Q: How can an antibody grip a surface that sets a cluster of acidic side chains beside arginines and a hydrophobic patch? That is the problem posed by this site on an Actinomycetes site-specific recombinase of the phage integrase family.

The target is: MRLMVRMAAELGMRRGEVARAHTRDLVRDLAGWSLVVHGKGGKTRVIPLPHSLADELLDHDPGFFFPGADHGHLSPAWVGKLVGRALPEGVTMHALRHAFASTGFARTRNLVAVQRALGHASPSTTLRYILVPDDDVREVVEAIA

The starting antibody Fv is: VH: QVQLQESGPGLVKPSETLSLTCTVSGFSVTEKGFHWVRQAPGKGLEWLGVIYPDGGTEYNTPFTSRLTISVDTSKNQFSLKLSSVTAADTAVYYCARLPVQRGSHWGQGTLVTVSS VL: EIVLTQSPDFQSVTPKEKVTITCRASQSVGARLHWYQQKPDQSPKLLIKHVDELESGIPSRFSGSGSGTDFTLTINSLEAEDAATYYCQQSYSEKRTFGQGTKLEIK

Predicted complex (target, then binder):
């Protein structure tokens, strides 16, 4: 359960993506470990892992991270329910994904990177998840001066 | 510190059931999967199977009809039963935690001899 | 299932020589390939995890390399205490497999 919440909050993953996560999706490159996330419509994206989360995921035996009766893993609905139980009243797993997007943009100011991490085909979809502070516009104007 | 210790009879008669127990200390058997591996004298390592926290098991294909791995959470133990043994089942049997990220953990091994 | 084939099966070596042991997988295991050392009457000891990550307490003369299906364990400047049997092991699939082993002896 704690691992489900970490994946949703730290990687912005949807409940279905968390439910289907499998150890074969862990890949290594020169920069470290990443998770291949299998999204809607067979689309995939690769999300770099924070070091401590990579250590936890790599410490699993081969298989689904969340085993269950739905083709070998927990159902997405059940993942959403379990995560909801672990969160404060009124906070949902969707809210964790929203917070990932908003916080990621606020800290990096990189809409394209946030879009890629979320698996959105269009920047407009990502913009529904984040707020662009008025200070960003001021920063652009002041950088030219 | 994680420790694993095999226990059980060192001698088993042909056609009987080989039964071993692994006692785990330093963490719970309900957290990760635990494995049995064996090694016949002078031979290499042979993976037998694993039991996961949910009670699910996976066995090496030649052993699917004879091997049972189980867990006793109240004693923090997991067990191996191998039925219908022959001299070919004479080996050192190891219990192990095989994921390596935080170090691998192996018991010291126990020799089981199958002889009349 | 994923078969790991080591080479050589056996090697008699002189101290301070460089020793190379190979492990070939029947299908890709990514970076999920590990190396163990086993001395007589002892449990296997983890040397290298994930192809090339040296385990704590293991001397720096040990190193690993490779990817996918072809992997190598190297011992630079062999010490007498390195006489042992070496196994590769994959953790890519649920059914773990080990190589058949490589026995090193000191001349």
């Amino acid at each position: 359960m704690r691992l489900m919440v970490r994946m949703a909050a730290e990687l912005g993953m949807r409940r279905g993506e968390v439910a289907r996560a499998h150890t074969r999706d862990l890949v290594r490159d020169l920069a470290g470990w990443s998770l291949v996330v299998h999204g809607k419509g067979g689309k995939t994206r690769v999300i770099p892992l924070p070091h401590s989360l990579a250590d936890e995921l790599l410490d699993h035996d081969p298989g689904f991270f969340f085993p269950g009766a739905d083709h070998g893993h927990l159902s997405p609905a059940w993942v959403g329910k379990l995560v909801g139980r672990a969160l404060p009243e009124g906070v949902t797993m969707h809210a964790l994904r929203h917070a990932f997007a908003s916080t990621g943009f606020a800290r990096t100011r990189n809409l394209v990177a946030v879009q890629r991490a979320l698996g959105h085909a269009s920047p407009s979809t990502t913009l529904r998840y984040i707020l662009v502070p008025d200070d960003d516009v001021r920063e652009v104007v002041e950088a030219i001066a | 510190q994680v420790q694993l210790q095999e226990s059980g009879p060192g001698l088993v008669k042909p056609s009987e059931t080989l039964s071993l127990t692994c006692t785990v200390s330093g963490f719970s058997v309900t957290e990760k999967g635990f494995h049995w591996v064996r090694q016949a004298p002078g031979k290499g390592l042979e993976w037998l199977g694993v039991i996961y926290p949910d009670g699910g098991t996976e066995y090496n294909t030649p052993f699917t009809s004879r091997l049972t791995i189980s867990v006793d959470t109240s004693k923090n133990q997991f067990s191996l039963k191998l039925s219908s043994v022959t001299a070919a089942d004479t080996a050192v049997y190891y219990c192990a935690r095989l994921p390596v990220q935080r170090g691998s953990h192996w018991g010291q091994g126990t020799l089981v001899t199958v002889s009349s | 299932e994923i078969v790991l084939t080591q080479s050589p099966d056996f090697q008699s070596v002189t101290p301070k020589e460089k020793v190379t042991i190979t492990c070939r997988a029947s299908q890709s295991v990514g970076a999920r390939l590990h190396w163990y050392q086993q001395k007589p009457d002892q449990s296997p000891k983890l040397l290298i995890k994930h192809v090339d990550e040296l385990e704590s307490g293991i001397p720096s003369r040990f190193s690993g390399s490779g990817s996918g299906t072809d992997f190598t364990l190297t011992i630079n400047s062999l010490e007498a205490e390195d006489a042992a049997t070496y196994y590769c092991q994959q953790s890519y699939s649920e059914k773990r497999t080990f190589g058949q082993g490589t026995k090193l002896e000191i001349k």

A: In the starting model, the heavy chain meets the target's acidic D55, D59 and D61, while the light chain covers R24, R28 and W33. Antibody residues are marked heavy or light, target residues carry no chain label, and numbering is sequential along each chain. Every structure and binding effect here is computed, not measured.

Q: What does heavy Q101L/light E53D do?

A: Heavy Q101, in CDR-H3, hydrogen-bonds to D55 and lies against D55, L58 and D59 on a target helix. Light E53, in CDR-L2, forms a salt bridge with R28. The predicted effect is strongly negative, and no reliable binding mode emerges. Leucine cannot make that hydrogen bond and aspartate has less reach, so either swap could be responsible.

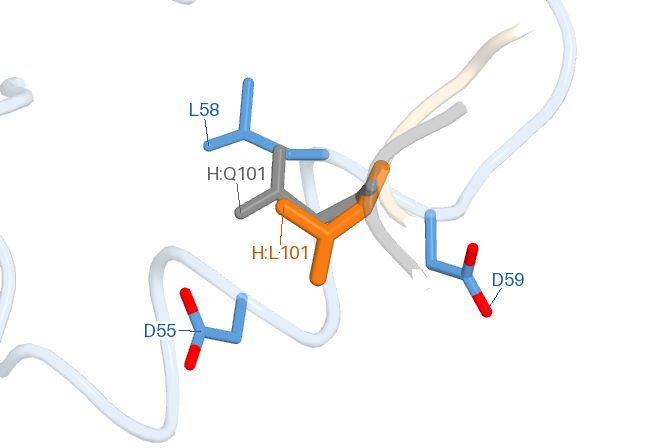
Heavy Q101L, with the old side chain gray, the new one orange, and target D55, L58 and D59 blue. Throughout, dashed lines are the polar contacts of just the one model drawn; only those that persist from model to model count as bonds in the text.

Q: And heavy P99Y/light R32E?

A: Heavy P99, in CDR-H3, rests against D59 and D61, and light R32, in CDR-L1, hydrogen-bonds to the T23 backbone. This mutant ranks far lower, and its placement is uncertain. Tyrosine may distort the loop, or the charge reversal may suit the acidic site poorly.

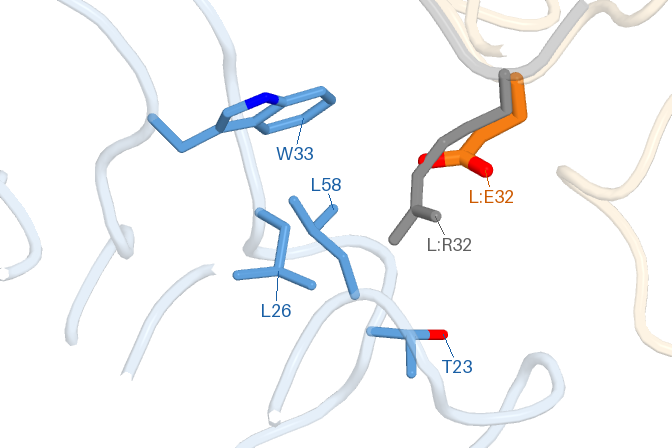
Light R32E, laid onto the parent's pose, near target T23, L26, W33 and L58.

Q: What about heavy R97T alone?

A: This CDR-H3 arginine forms a salt bridge with D59. The swap is predicted to weaken binding greatly, leaving no dependable model of the complex. A short, neutral threonine presumably cannot replace the charge pairing.

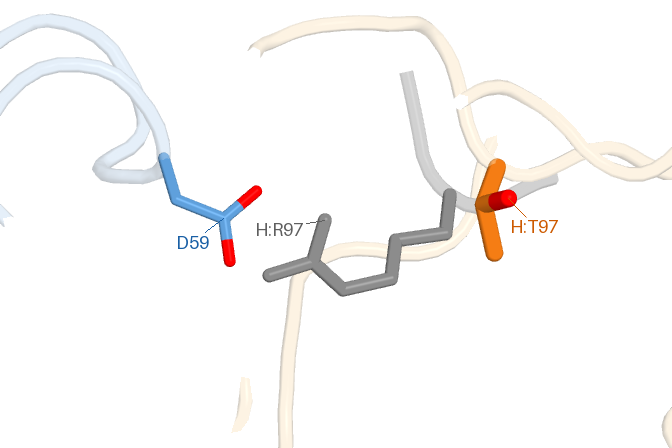
Heavy R97T beside target D59.

Q: How does heavy R102Q fare?

A: Heavy R102, also in CDR-H3, leans on D59 and pairs with its charge. The mutant ranks lower. Glutamine still touches and hydrogen-bonds to D59, and heavy K32 gains a salt bridge there, but heavy H35 and P99 lose contact with D61. A neutral donor seems only a partial substitute.

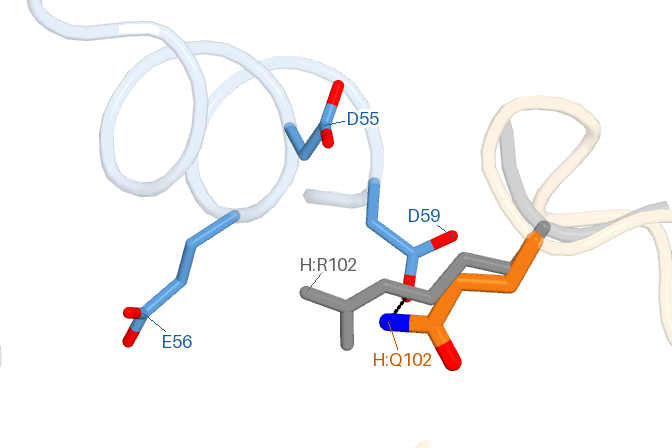
Heavy R102Q with target D55, E56 and D59.

Q: What happens with heavy Y52R?

A: The tyrosine, in CDR-H2, sits against D61. The predicted effect is strongly positive, and this mutant becomes the parent sequence. The arginine itself makes no lasting target contact, but heavy K32 gains a salt bridge to D59, and heavy R97 adds a bridge to D61 and a hydrogen bond to the D59 backbone. The benefit may be indirect, through extra positive charge near the acids or better seating of the loops.

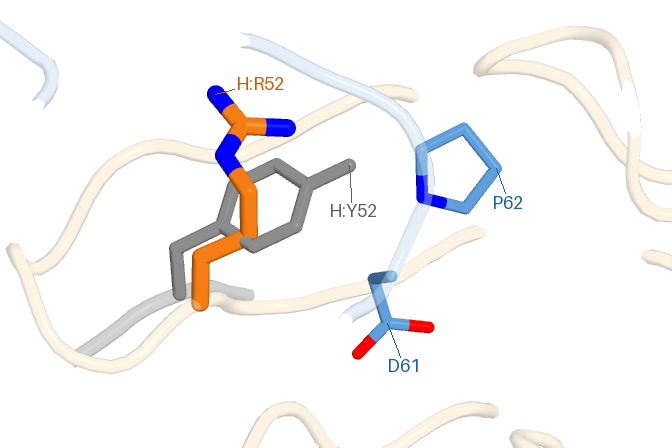
Heavy Y52R near target D61 and P62.

Q: Where does heavy K32A/Q101Y land?

A: Heavy K32, in CDR-H1, now bridges to D59, while heavy Q101 holds D55 and the adjoining helix. The pair is computed to be highly unfavorable, with no trustworthy pose. Lost charge, a bulky ring or both could explain it.

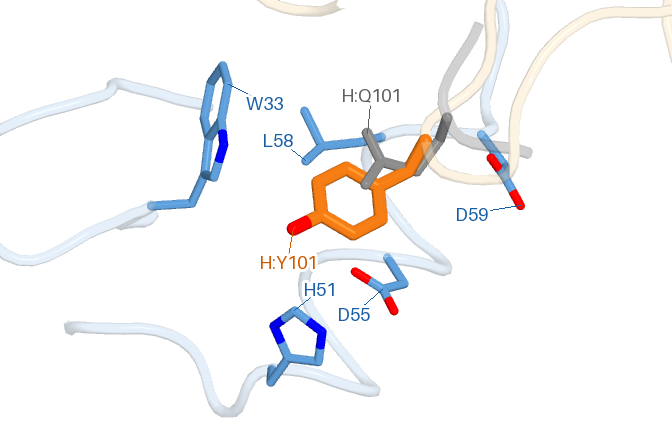
Heavy Q101Y among target W33, H51, D55, L58 and D59.

Q: And heavy Q101V by itself?

A: This removes the amide that bonds to D55, and the mutant ranks far lower. Valine still touches D55, L58 and D59, but the hydrogen bond is gone. Heavy H35 and R97 release D61, and heavy R97 also loses the D59 backbone, although the heavy G33 backbone picks up D61. Packing alone appears insufficient here.

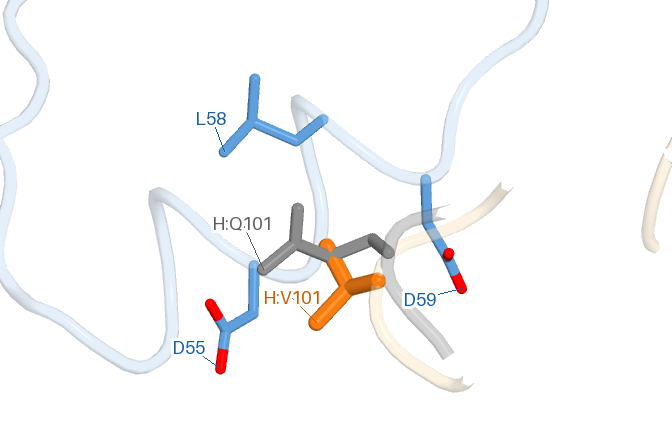
Heavy Q101V against target D55, L58 and D59.

Q: What is predicted for light H50V?

A: Light H50, in CDR-L2, lies against W33 and hydrogen-bonds to R28 through its backbone. Valine is predicted to weaken binding sharply, and the complex cannot be modelled with confidence. A branched side chain may fit against tryptophan less well than a flat ring does.

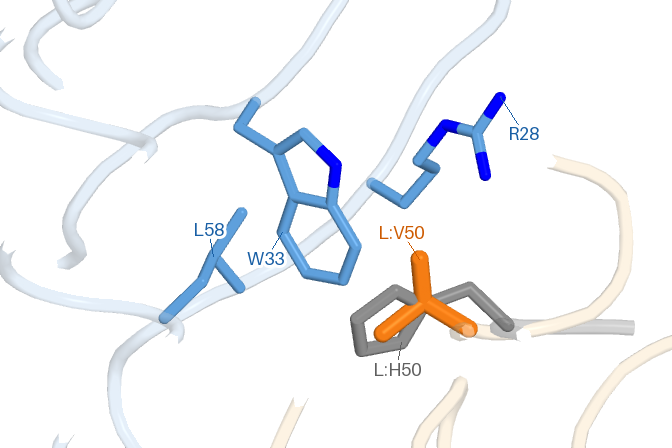
Light H50V with target R28, W33 and L58.

Q: How about heavy K32R?

A: The lysine pairs with D59. The predicted effect is about neutral, so the parent sequence stays. Arginine bridges to E56 and D59, bonds to the D59 backbone and touches H60, while heavy R97 loses its bridge to D61. The gains and the loss may cancel.

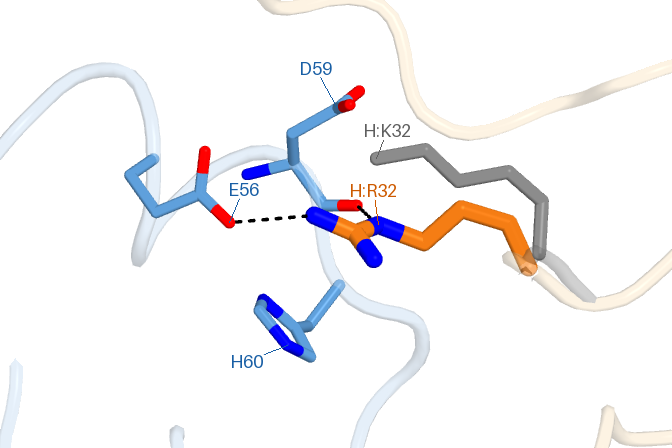
Heavy K32R alongside target E56, D59 and H60.

Q: What comes of heavy D54N/Q101Y?

A: Heavy D54, in CDR-H2, touches P67, and heavy Q101 bonds to D55. This mutant ranks far lower and has no convincing bound arrangement. The tyrosine is a plausible cause, given the result with valine there, but neither swap is tested alone.

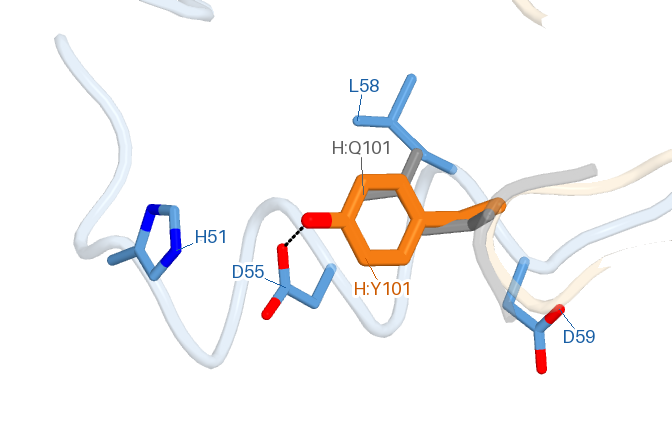
Heavy Q101Y near target H51, D55, L58 and D59.

Q: And light H50V/E53G?

A: Light H50 contacts W33 and R28, and light E53 pairs with R28. Together the swaps are computed to be very unfavorable, again without a reliable pose. Light H50V causes a large drop by itself, so glycine's share is unknown.

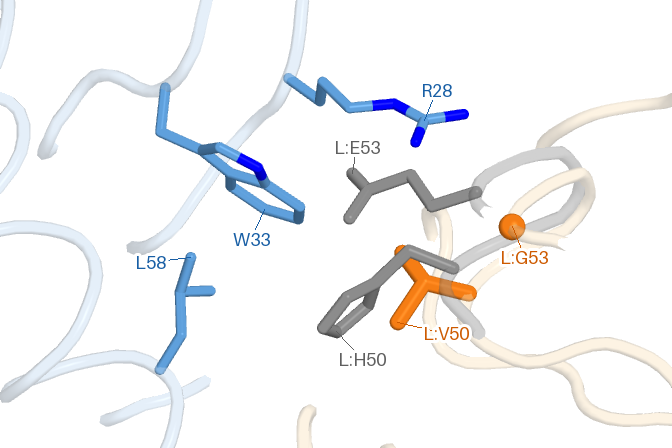
Light H50V/E53G beside target R28, W33 and L58.

Q: What does heavy R97N/R102L do?

A: Both arginines bridge to D59, and heavy R97 also holds D61 and the D59 backbone. The predicted effect is negative. Asparagine finds no stable contact, while leucine touches D55 and D59 and bonds to D59 through its backbone. Heavy H35 and P99 lose D61. Meanwhile, the heavy Q101 backbone bonds to D59, light H50 reaches L58 and light E53 bonds to W33, which may cushion the loss of charge.

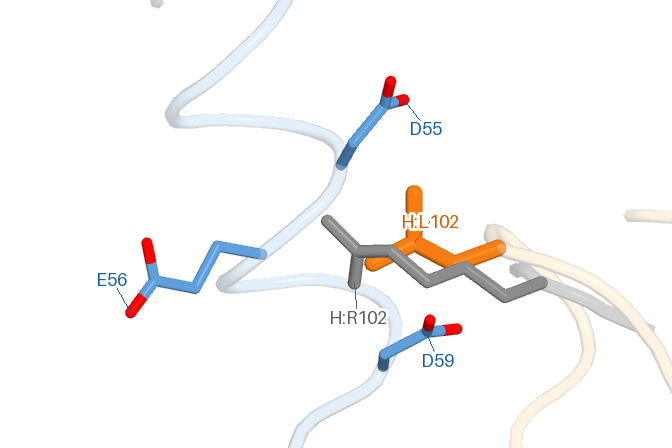
Heavy R102L with target D55, E56 and D59.

Q: How does light A31S compare?

A: This CDR-L1 alanine rests on R28. The mutant ranks about level with the parent sequence and is not kept. Serine only grazes R28 and W33, while heavy P99 reaches H60 and light R32 bonds to the L26 backbone. Either small residue seems tolerable.

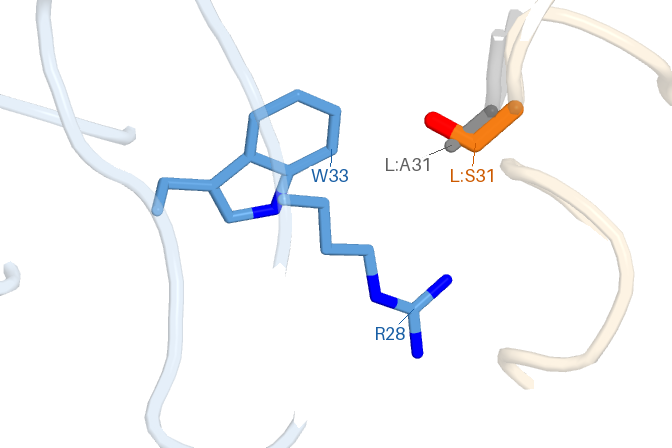
Light A31S next to target R28 and W33.

Q: What about light R32M/K95L?

A: Light R32 bonds to the T23 backbone, and light K95, in CDR-L3, has no persistent target contact. The pair is predicted to strengthen binding, and both swaps enter the parent sequence. Methionine settles against L26 and W33, light H50 gains L58, and the new leucine still lacks a steady partner. A better hydrophobic fit is a plausible reason, though the two contributions cannot be separated.

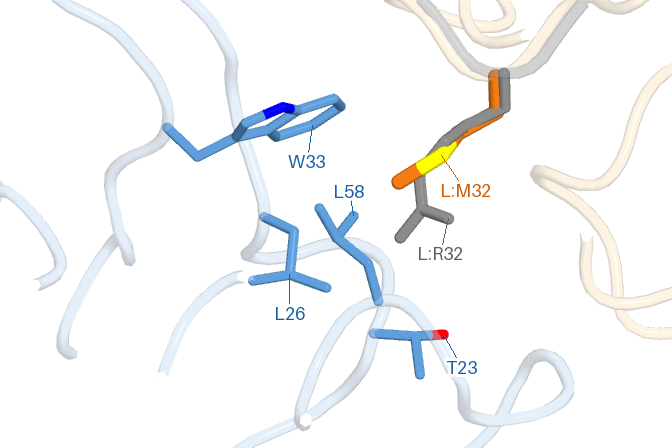
Light R32M among target T23, L26, W33 and L58.

Q: And heavy Q101G?

A: This deletes the side chain that bonds to D55 and lies along L58 and D59. It is computed to be strongly unfavorable. Glycine makes a backbone-to-backbone hydrogen bond with L58, heavy V100 reaches T23 and L58, and the heavy G33 backbone bonds to D61. However, heavy R102 loses its D59 bridge, heavy P99 leaves D61 and light H50 leaves L58. The loop probably rearranges without its glutamine anchor.

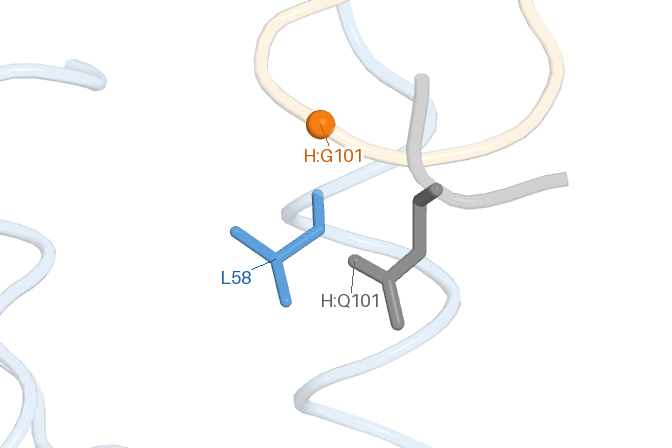
Heavy Q101G by target L58, with the old binder laid onto the new pose.

Q: Which design ranks highest overall?

A: The one carrying heavy Y52R and light R32M/K95L. It ranks far higher than the start, and its interface is predicted with confidence.

Its sequence is: VH: QVQLQESGPGLVKPSETLSLTCTVSGFSVTEKGFHWVRQAPGKGLEWLGVIRPDGGTEYNTPFTSRLTISVDTSKNQFSLKLSSVTAADTAVYYCARLPVQRGSHWGQGTLVTVSS VL: EIVLTQSPDFQSVTPKEKVTITCRASQSVGAMLHWYQQKPDQSPKLLIKHVDELESGIPSRFSGSGSGTDFTLTINSLEAEDAATYYCQQSYSELRTFGQGTKLEIK

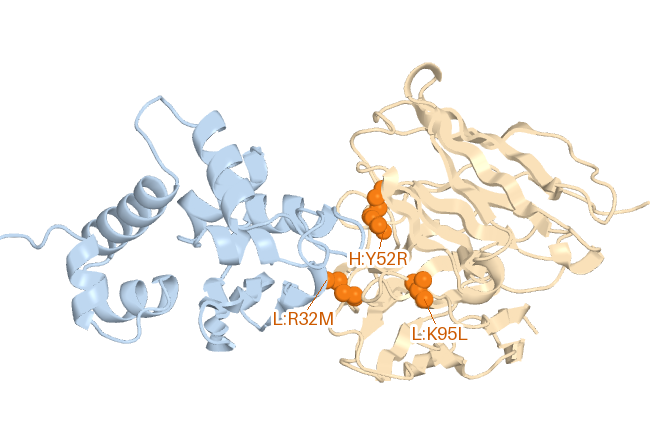
The whole final complex, with the target pale blue, the binder pale orange and the side chains that differ from the start as orange spheres.

Q: So what does this target want from a binder?

A: The predictions favor positive charge around D59 and D61, from arginines at heavy 97 and 102 and lysine or arginine at heavy 32, with arginine also preferred to tyrosine at heavy 52. Heavy H35, heavy P99 and light R96 contact this region too, though none is tested alone. At heavy 101 they favor glutamine, which both packs against the helix and bonds to D55.

On the light chain, they favor histidine at 50 against W33, and methionine at 32 against L26 and W33, the latter seen only together with light L95. Light D52 and E53 pair with R28 in the model, and light 31 accepts alanine or serine.

The swaps to avoid, by these predictions, are those that neutralize the CDR-H3 arginines, replace heavy Q101 or put valine at light 50. A new contact is no guarantee of a higher rank, since others may be lost elsewhere in the interface.